# Candidate Substitutions in a Minibinder for Ribosomal Protein L7Ae

The target is ribosomal protein L7Ae from Bacillaceae.

Target sequence: MLTRGKVNGSTKKLTQMQLTCIWVSDNIIKVLPFILVTLEDMKMSYEKVAQAKSDIIIGTKQTLKAMKNGEVDEVITADDADQSMTFKVADMARQLNIPHTRVASMKELGNACGIDVGAATVAIKQ

Starting binder: PPLEEERIREFREELPDSGLSDDLIRFIVRTFLSVVRERGPSEPDSRMAFRKFLERLRAAMNQ

Structure prediction before any mutation:
């Protein structure tokens, strides 16, 4: 449902969702829902790591070893890390059909692990 | 603002044939930045979120 505010002098407050609905070409695009879903998905990636607690492996070499041993449920890599190291994880995840999640920040990934330093690679164990 | 202009440039690069007016693109970018400011993701995460948002928008427009 689309609502446009009109000039009538009185204060009619429209919800922010009504103001952010945009008609594009022959379709109606709800911009705000797309933004919120995207942010929620990113938040869930960090929360998944934080909730795994003692079931995580921190570090690229340890993660690669665990992946080869079939001990890994999912890998998470940070995009601001050295790509030469995270590429190896991504490539092995693809080969072994292990889910691979990318996050933006080593700092935030480290925070999710409960450590004082950044983390380039984290694995969640089976 | 420099961040807003950077996001507008990225918008145009990712959706060059959108048919959207400059005013509408700016409105969309401003809306995104307003939400991110309230929710507080770090700058690297907000940029990654913007790219993912554009992918969703592109998919919605390609039906």
């Amino acid at each position: 449902m689309l609502t446009r505010g009109k000039v009538n002098g009185s204060t009619k407050k429209l919800t922010q969702m009504q103001l952010t609905c945009i008609w594009v070409s022959d379709n109606i695009i709800k911009v705000l829902p797309f933004i919120l879903v995207t942010l929620e998905d990113m938040k869930m990636s960090y929360e998944k790591v934080a909730q795994a607690k003692s079931d995580i492996i921190i570090g690229t070499k340890q993660t690669l070893k665990a992946m080869k041993n079939g001990e890994v449920d999912e890998v998470i890599t940070a995009d601001d890390a050295d790509q030469s190291m995270t590429f190896k994880v991504a490539d092995m995840a693809r080969q072994l059909n292990i889910p691979h999640t990318r996050v933006a920040s080593m700092k935030e990934l480290g925070n999710a692990c409960g450590i004082d330093v950044g983390a380039a690679t984290v694995a969640i164990k089976q | 603002p420099p961040l807003e202009e950077e996001r507008i440039r990225e918008f145009r690069e990712e959706l060059p044939d959108s048919g959207l007016s400059d005013d509408l693109i700016r409105f969309i970018v401003r809306t995104f930045l307003s939400v991110v400011r309230e929710r507080g993701p770090s700058e690297p995460d907000s940029r990654m979120a913007f790219r993912k948002f554009l992918e969703r928008l592109r998919a919605a427009m390609n039906q």

The structures here are computed, and every effect on binding comes from a structure prediction model's scoring of the interface, not from a measurement.

## Phe53→Trp

The starting design is the first parent, the name used here for the best design so far. Phe53, in the binder's third helix, packs against the target's Val31, Phe34 and Ile35. Would Phe53→Trp strengthen how the binder grips the target?

No, the predicted grip weakens, and the parent stays. The model finds no reliable placement for Trp53, so no new contacts can be read. Trp is aromatic too, but larger, and its bulk may not fit among these nonpolar side chains.

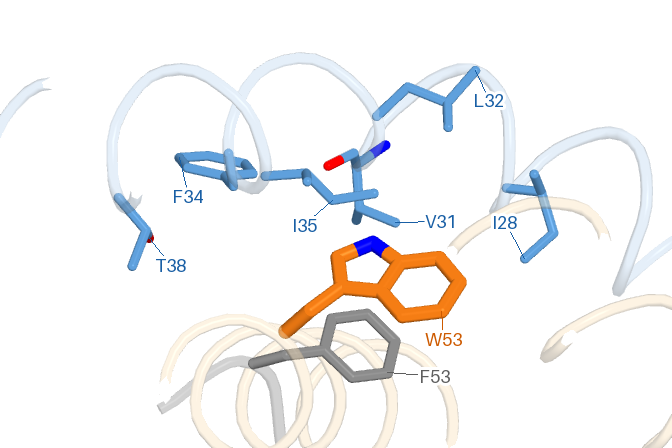
Binder Phe53→Trp in close-up, old side chain gray, new one orange, and the target's Ile28, Val31, Leu32, Phe34, Ile35 and Thr38 blue. Each close-up shows one of several predicted models, with close polar atoms joined by dashes; the discussion ignores those that don't recur across predictions.

## Ala49→His + Gln63→Ser

Ala49, in the third helix, packs on the target's Met42. Gln63, at the binder's tail end, makes only slight contact with the target's Asn27. Would swapping the parent for the Ala49→His + Gln63→Ser candidate improve predicted binding?

No, it is a large predicted setback, and the parent is kept. Neither new side chain settles into a trustworthy position. His is bulkier and more polar than Ala, which may suit the space beside Met42 poorly, but the two substitutions are not separated.

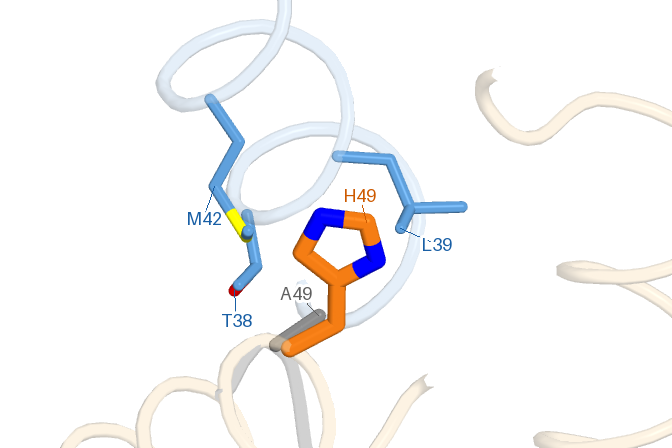
Binder Ala49→His, with the variant laid onto the earlier design's pose, near the target's Thr38, Leu39 and Met42.

## Phe27→Ala + Asp45→Thr

Phe27, in the second helix, packs on the target's Leu19, Thr20 and Ile22. Asp45, in the third, packs on the target's Met42, Tyr46 and Ala104 and hydrogen-bonds to Tyr46. Does the Phe27→Ala + Asp45→Thr candidate outperform the parent?

Yes, it is predicted to outperform it, and both substitutions carry forward into the new parent. Ala27 only grazes the target's Thr20. Thr45 still packs on Met42 and hydrogen-bonds to both Tyr46 and Glu108. Elsewhere, the binder's Ser42 also gains a hydrogen bond to Glu108. Removing a negative charge near Glu108 probably helps, though the pair cannot be split.

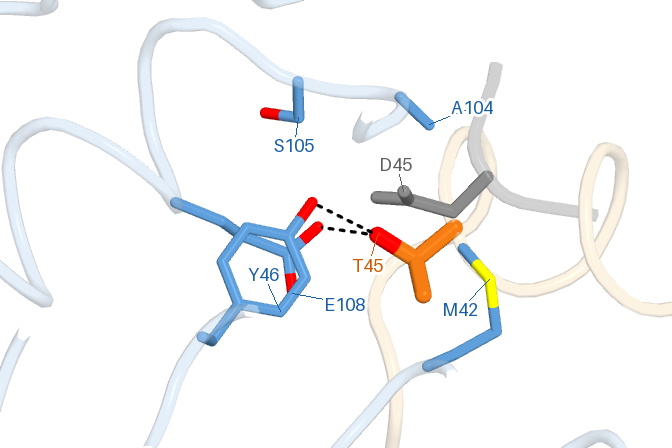
Binder Asp45→Thr near the target's Met42, Tyr46, Ala104, Ser105 and Glu108.

## Leu20→Phe + Arg56→Phe

In this parent, loop residue Leu20 packs on the target's Ile22. Arg56, in the third helix, packs on the target's Phe34 and Thr38, hydrogen-bonds to Thr38 and forms a salt bridge with Asp41. Would Leu20→Phe + Arg56→Phe likely compromise the binder's hold?

Yes, severely, by the model's estimate, so the parent stands. The pose shifts: Phe20 packs on the target's Cys21, and Phe56 keeps only the Phe34 contact. Losing the positive charge opposite Asp41 is a likely part of the cost, but Leu20→Phe may contribute too.

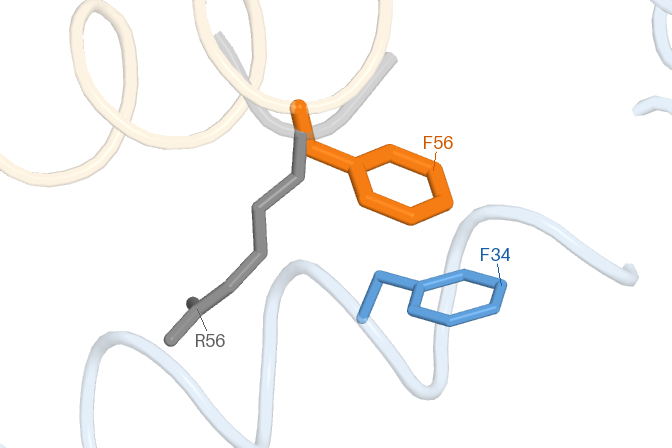
Binder Arg56→Phe near the target's Phe34, with the old binder laid onto the new pose.

## Leu24→Gln + Arg56→Lys

Leu24, in the second helix, lightly touches the target's Thr20, Cys21 and Ile22. Arg56 has the contacts just described with Phe34, Thr38 and Asp41. Is the Leu24→Gln + Arg56→Lys candidate predicted to strengthen or weaken binding?

Neither; predicted binding stays about the same, and the parent is unchanged. Gln24 only brushes Ile22. Lys56 still packs on Phe34 and Thr38, although the model shows neither the hydrogen bond nor the salt bridge. Lys does keep a positive charge in this region, which may be why little is lost.

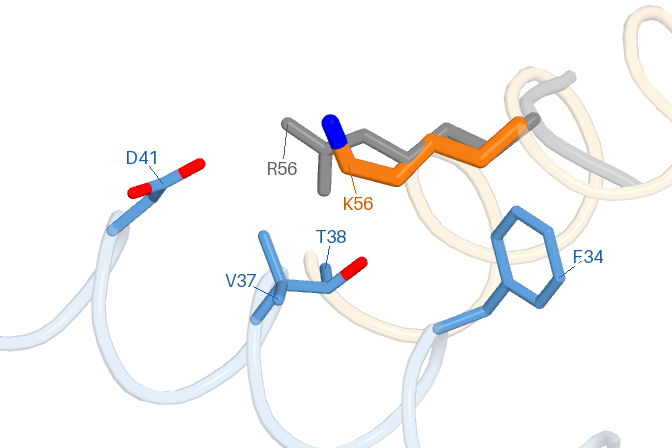
Binder Arg56→Lys near the target's Phe34, Val37, Thr38 and Asp41.

## Val35→Leu

The binder's Val35, in the second helix, packs on the target's Ile35 and Leu39. Is the Val35→Leu candidate worse at binding than the parent?

No, it is predicted to be better, and Leu35 joins the new parent. The pose shifts, and Leu35 now packs on the target's Leu36. The binder's Phe32 and Arg39 both gain contact with the target's Leu39, and the backbone of Ser42 hydrogen-bonds to Glu108. Some contacts with the target's Thr20 and Ile22 disappear. A larger nonpolar side chain plausibly suits this leucine-rich surface.

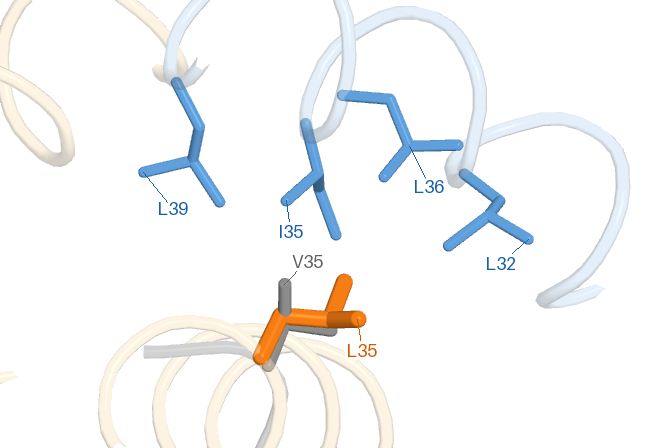
Binder Val35→Leu near the target's Leu32, Ile35, Leu36 and Leu39.

## Ala49→Thr + Leu57→Val

Ala49 now lightly touches the target's Thr38, Leu39 and Met42. Leu57, also in the third helix, has no steady target contact. Would Ala49→Thr + Leu57→Val strengthen the binder's grip?

No, the predicted grip weakens greatly, and the parent remains. Thr49 packs on Thr38 and Leu39, and Val57 packs on Phe34. Yet the binder's Phe32, Leu35 and Thr45 lose contacts with the target's Leu39, Leu36 and Tyr46 respectively. Added bulk at position 49 may disturb its surroundings, but the substitutions were made together.

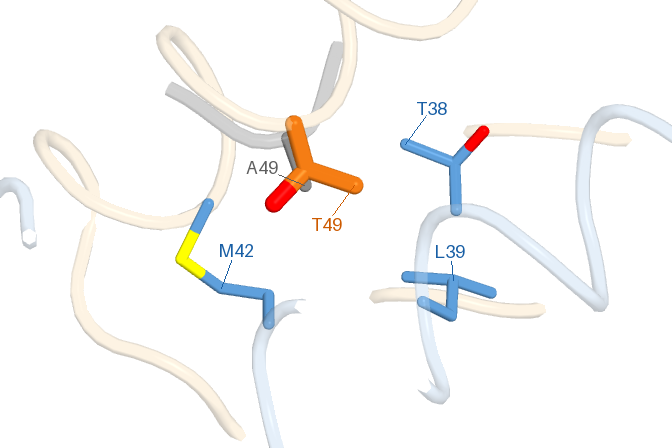
Binder Ala49→Thr near the target's Thr38, Leu39 and Met42.

## Ala27→Gly + Ala49→Leu

Ala27 barely meets the target's Ile28, while Ala49 still rests lightly against Thr38, Leu39 and Met42. Would replacing the parent with the Ala27→Gly + Ala49→Leu candidate give a better predicted binder?

No, it is a large predicted setback, and the parent is retained. Leu49 packs on all three of its target neighbors, and Gly27 grazes Leu19. Again, the binder's Phe32 and Leu35 lose their packing on Leu39 and Leu36, and Thr45 loses Met42. The larger side chain at 49 may be crowding the interface, though Gly27 could share the blame.

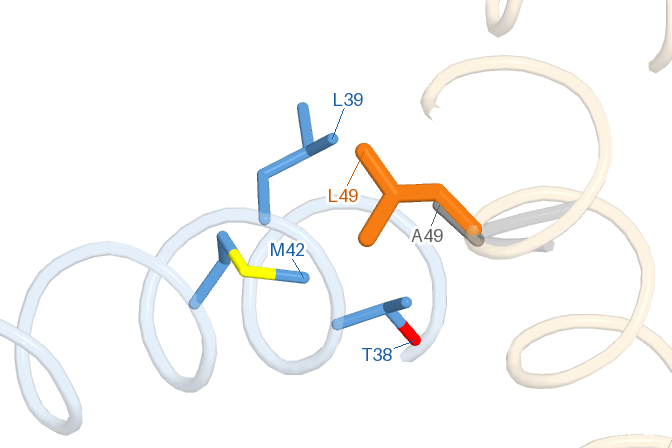
Binder Ala49→Leu near the target's Thr38, Leu39 and Met42, with the old binder laid onto the new pose.

## Phe53→Met

In the current parent, Phe53 packs on the target's Val31, Phe34, Ile35 and Thr38. Does the Phe53→Met candidate outperform the parent?

No, it is predicted to underperform, and Phe53 stays. Met53 keeps Phe34, Ile35 and Thr38 but loses Val31, which the binder's Leu57 now contacts instead. Met is nonpolar but has no aromatic ring, so it probably fills this site less well.

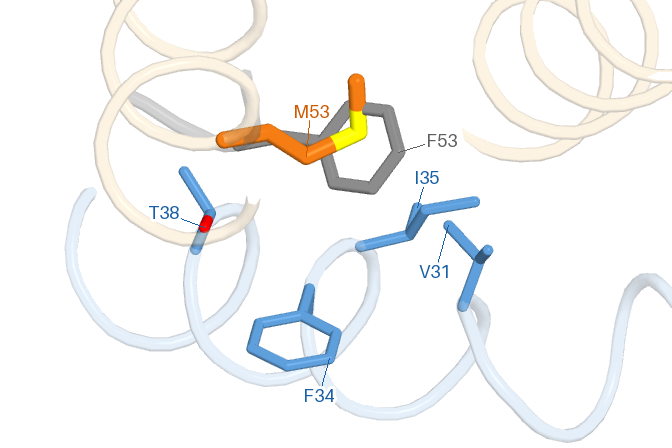
Binder Phe53→Met near the target's Val31, Phe34, Ile35 and Thr38.

## Arg56→Val

Arg56 packs on and hydrogen-bonds to the target's Thr38, and pairs its charge with Asp41. Would Arg56→Val, made alone, likely compromise the hold on the target?

Yes, the model expects a large loss, so Arg56 is kept. Val56 packs on Phe34 but has no polar contact. The binder's Thr45 and Ala60 also lose packing on Tyr46 and Phe34. Val cannot offer a positive charge to Asp41, which is the likeliest reason for the drop.

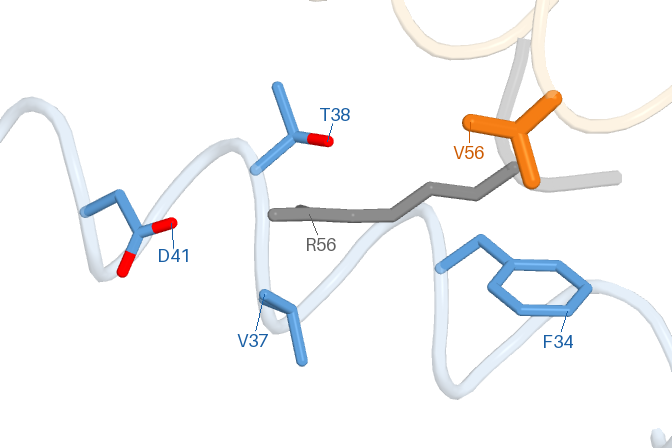
Binder Arg56→Val near the target's Phe34, Val37, Thr38 and Asp41.

## Pro41→Ser + Ala60→Leu

Pro41, in the loop before the third helix, lightly touches the target's Glu108. Ala60, late in that helix, packs on the target's Phe34. Is the Pro41→Ser + Ala60→Leu candidate predicted to strengthen or weaken binding?

It is predicted to weaken it, and the parent holds. Ser41 has no steady contact, while Leu60 still packs on Phe34. The binder's Arg39 gains a salt bridge with the target's Glu40, but Ser42 loses its backbone hydrogen bond to Glu108 and Thr45 loses its packing on Tyr46. Leu60's extra bulk may cost something, but the pair leaves this open.

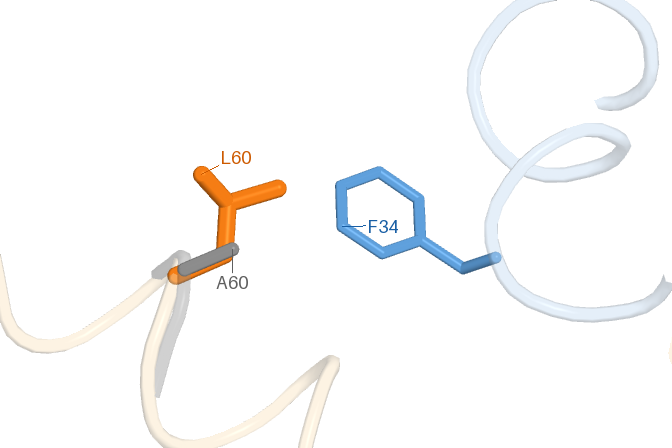
Binder Ala60→Leu near the target's Phe34, with the old binder laid onto the new pose.

## Ile28→Leu

The binder's Ile28, in the second helix, packs on the target's Ile28 and Val31. Is the Ile28→Leu candidate worse at binding than the parent?

Yes, much worse by prediction, and Ile28 remains. Leu28 packs on the same two target residues. The one listed loss is the backbone hydrogen bond from the binder's Ser42 to Glu108. Leu and Ile are equally nonpolar and similar in size, so the contacts do not really explain so large a drop.

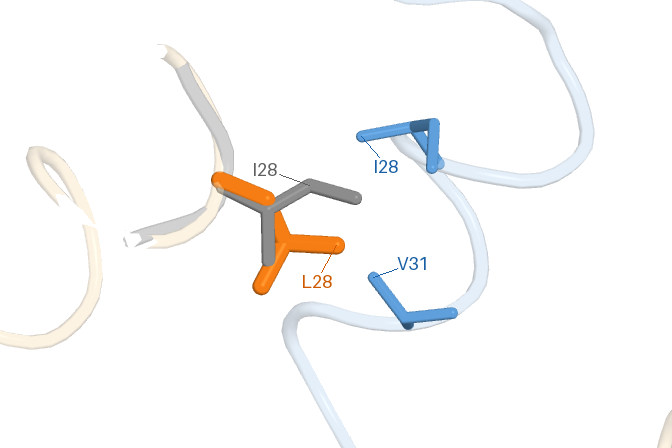
Binder Ile28→Leu near the target's Ile28 and Val31, with the old binder laid onto the new pose.

## Thr45→Tyr

Thr45 packs on the target's Met42 and Tyr46 and hydrogen-bonds to Tyr46 and Glu108. Would Thr45→Tyr strengthen how the binder grips the target?

No, the predicted grip weakens greatly, and Thr45 stays. Tyr45 packs on Met42, Tyr46 and Ala104, but both hydrogen bonds vanish. The binder's Ser42 also loses its contacts with Glu108, and Phe32 loses Leu39. The larger ring probably cannot take the place of a small side chain here.

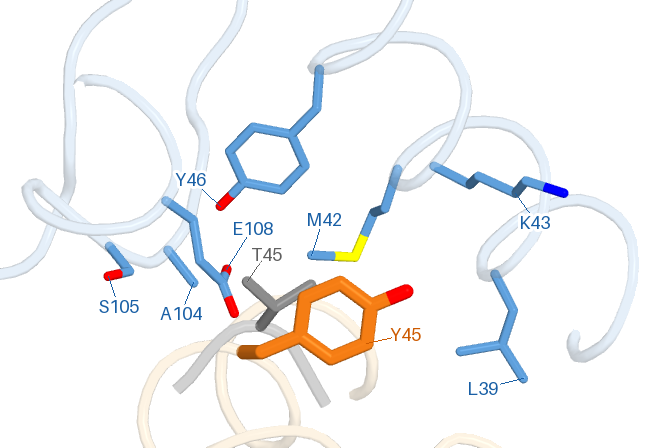
Binder Thr45→Tyr near the target's Leu39, Met42, Lys43, Tyr46, Ala104, Ser105 and Glu108.

## Phe53→Tyr

Phe53 still packs on the target's Val31, Phe34, Ile35 and Thr38. Would swapping the parent for the Phe53→Tyr candidate improve predicted binding?

No, it is a large predicted setback, and the parent is unchanged. Tyr53 has no dependable placement, so its contacts are unknown. Tyr keeps the ring but adds a polar hydroxyl, which may be poorly suited to these mostly nonpolar surroundings.

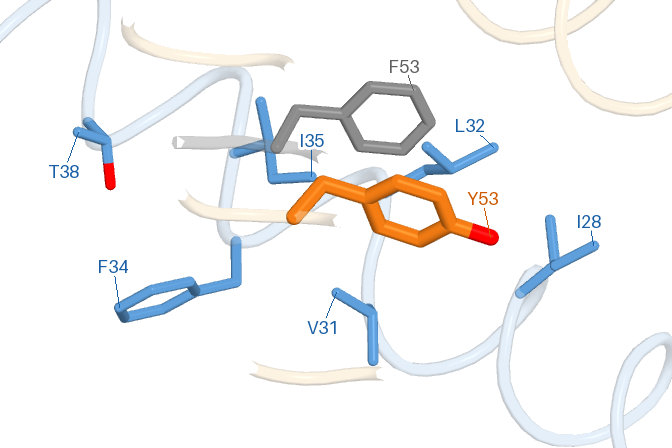
Binder Phe53→Tyr near the target's Ile28, Val31, Leu32, Phe34, Ile35 and Thr38.

## Pro44→Asp + Phe53→Trp

Pro44, at the start of the third helix, lightly touches the target's Ala104 and Ser105. Phe53 keeps the same four target neighbors. Does the Pro44→Asp + Phe53→Trp candidate outperform the parent?

No, it is predicted to underperform by a wide margin, and neither substitution is kept. The model places neither new side chain reliably. Trp53 alone was also predicted to weaken an earlier parent, so its size may again be a problem; what Asp44 adds cannot be told.

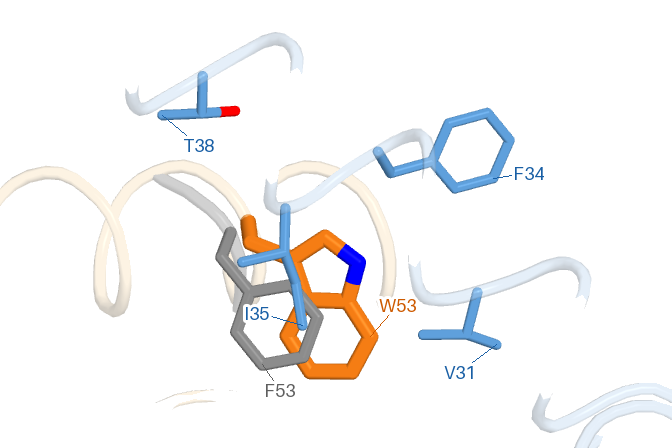
Binder Phe53→Trp, from the paired candidate, near the target's Val31, Phe34, Ile35 and Thr38.

## Pro41→Met + Lys52→Arg

Pro41 lightly touches the target's Glu108, and Lys52, in the third helix, barely reaches Thr38. Would Pro41→Met + Lys52→Arg likely compromise the binder's hold?

Unlikely; the hold is predicted to tighten, and both substitutions enter the new parent. Met41 packs on the target's Leu39. The side chain of Arg52 hydrogen-bonds to the backbone of the target's Arg102, despite the like charge nearby. The binder's Met48 and Leu57 gain packing on Arg102 and Phe34, while Ser42 loses its backbone hydrogen bond to Glu108. Met41's nonpolar reach to Leu39 plausibly helps, but neither substitution can be credited alone.

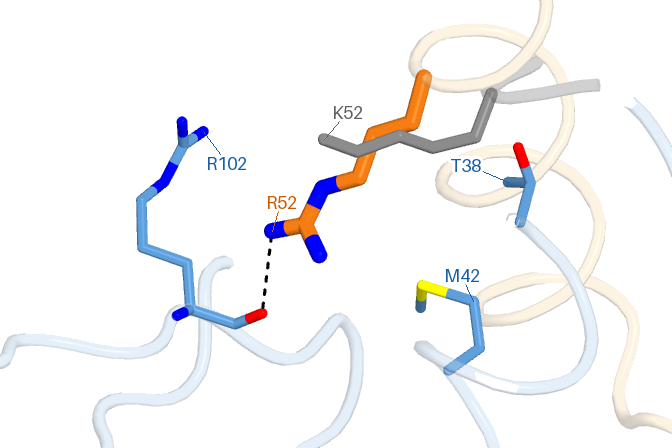
Binder Lys52→Arg near the target's Thr38, Met42 and Arg102.

## Asp23→Pro + Met48→Phe

Asp23, in the second helix, has no steady target contact. Met48, in the third, packs on the target's Met42, Asp79, Arg102, Val103 and Ala104. Is the Asp23→Pro + Met48→Phe candidate predicted to strengthen or weaken binding?

It is predicted to weaken it greatly, and the parent stays. Phe48 packs on the same five residues, and Pro23 touches nothing steadily. The binder's Glu55 even gains a salt bridge with Arg102, but Phe32 loses Leu39 and Ser42 loses its hydrogen bond to Glu108. These modest changes do not clearly explain the size of the drop, nor which substitution causes it.

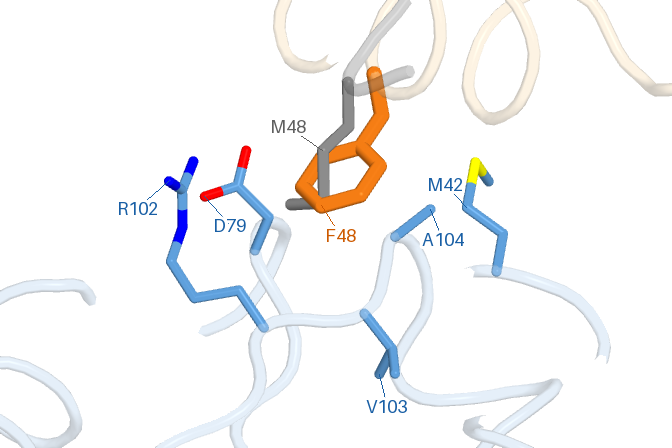
Binder Met48→Phe near the target's Met42, Asp79, Arg102, Val103 and Ala104.

## Arg39→Val

Arg39, at the end of the second helix, packs on the target's Leu39. Is the Arg39→Val candidate worse at binding than the parent?

No, the two are predicted to be comparable, and the parent keeps Arg39. Val39 has no steady contact with the target. Losing the old contact at so little predicted cost suggests that Arg39 contributes little.

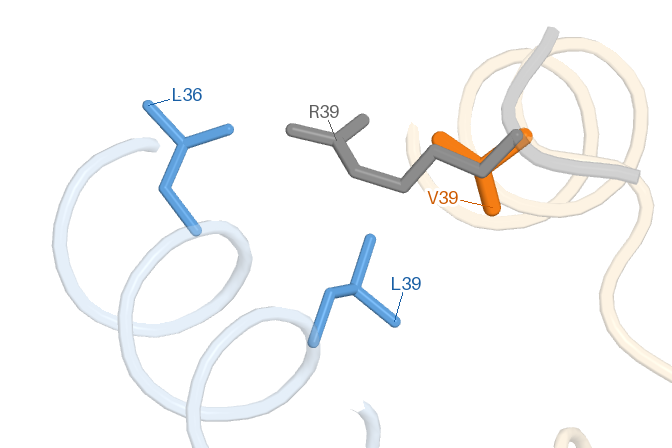
Binder Arg39→Val near the target's Leu36 and Leu39.

## The Best Design and What This Target Wants

The best design is the last parent, which carries Phe27→Ala, Val35→Leu, Pro41→Met, Asp45→Thr and Lys52→Arg. It is predicted to bind far better than the starting design.

Best design: PPLEEERIREFREELPDSGLSDDLIRAIVRTFLSLVRERGMSEPTSRMAFRRFLERLRAAMNQ

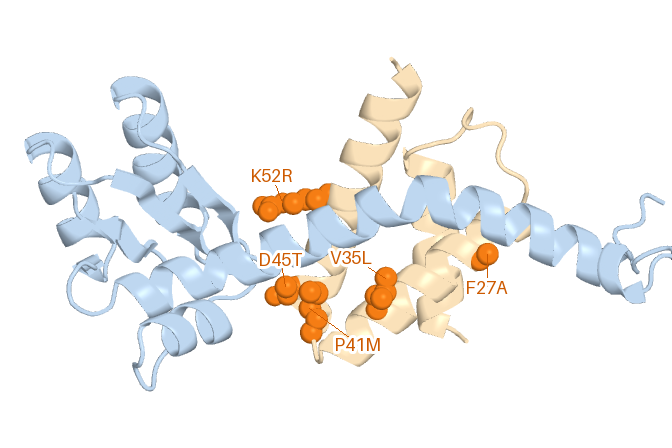
The whole complex, target pale blue and binder pale orange, with side chains that differ from the starting design shown as orange spheres.

The predictions favor a nonpolar core flanked by a few polar anchors. At binder position 53, facing the target's Val31, Phe34, Ile35 and Thr38, they favor Phe: Trp, Met and Tyr all do worse. At position 28, against the target's Ile28 and Val31, they favor Ile over Leu, for reasons the contacts leave unclear.

Position 56 seems to need a positive charge near Asp41. Val alone costs a great deal, whereas Lys, tested alongside Leu24→Gln, is about neutral. At position 45, a small side chain that hydrogen-bonds to Tyr46 and Glu108 is favored, and bulky Tyr is best avoided.

Position 49 looks best small. His, Thr and Leu all accompany large predicted losses, though always with a second substitution. Doubt also remains over Leu at 60 and Phe at 48, each tested only in a losing pair, so keeping Ala60 and Met48 is the cautious choice.

Near the target's Leu36 and Leu39, Leu35 is favored on its own evidence, while Met41 is supported only together with Arg52, which reaches the backbone of Arg102. Position 39 appears tolerant. Above all, the predictions warn against judging a substitution by its new contacts alone: several candidates gain packing at the changed site and are still expected to bind less well.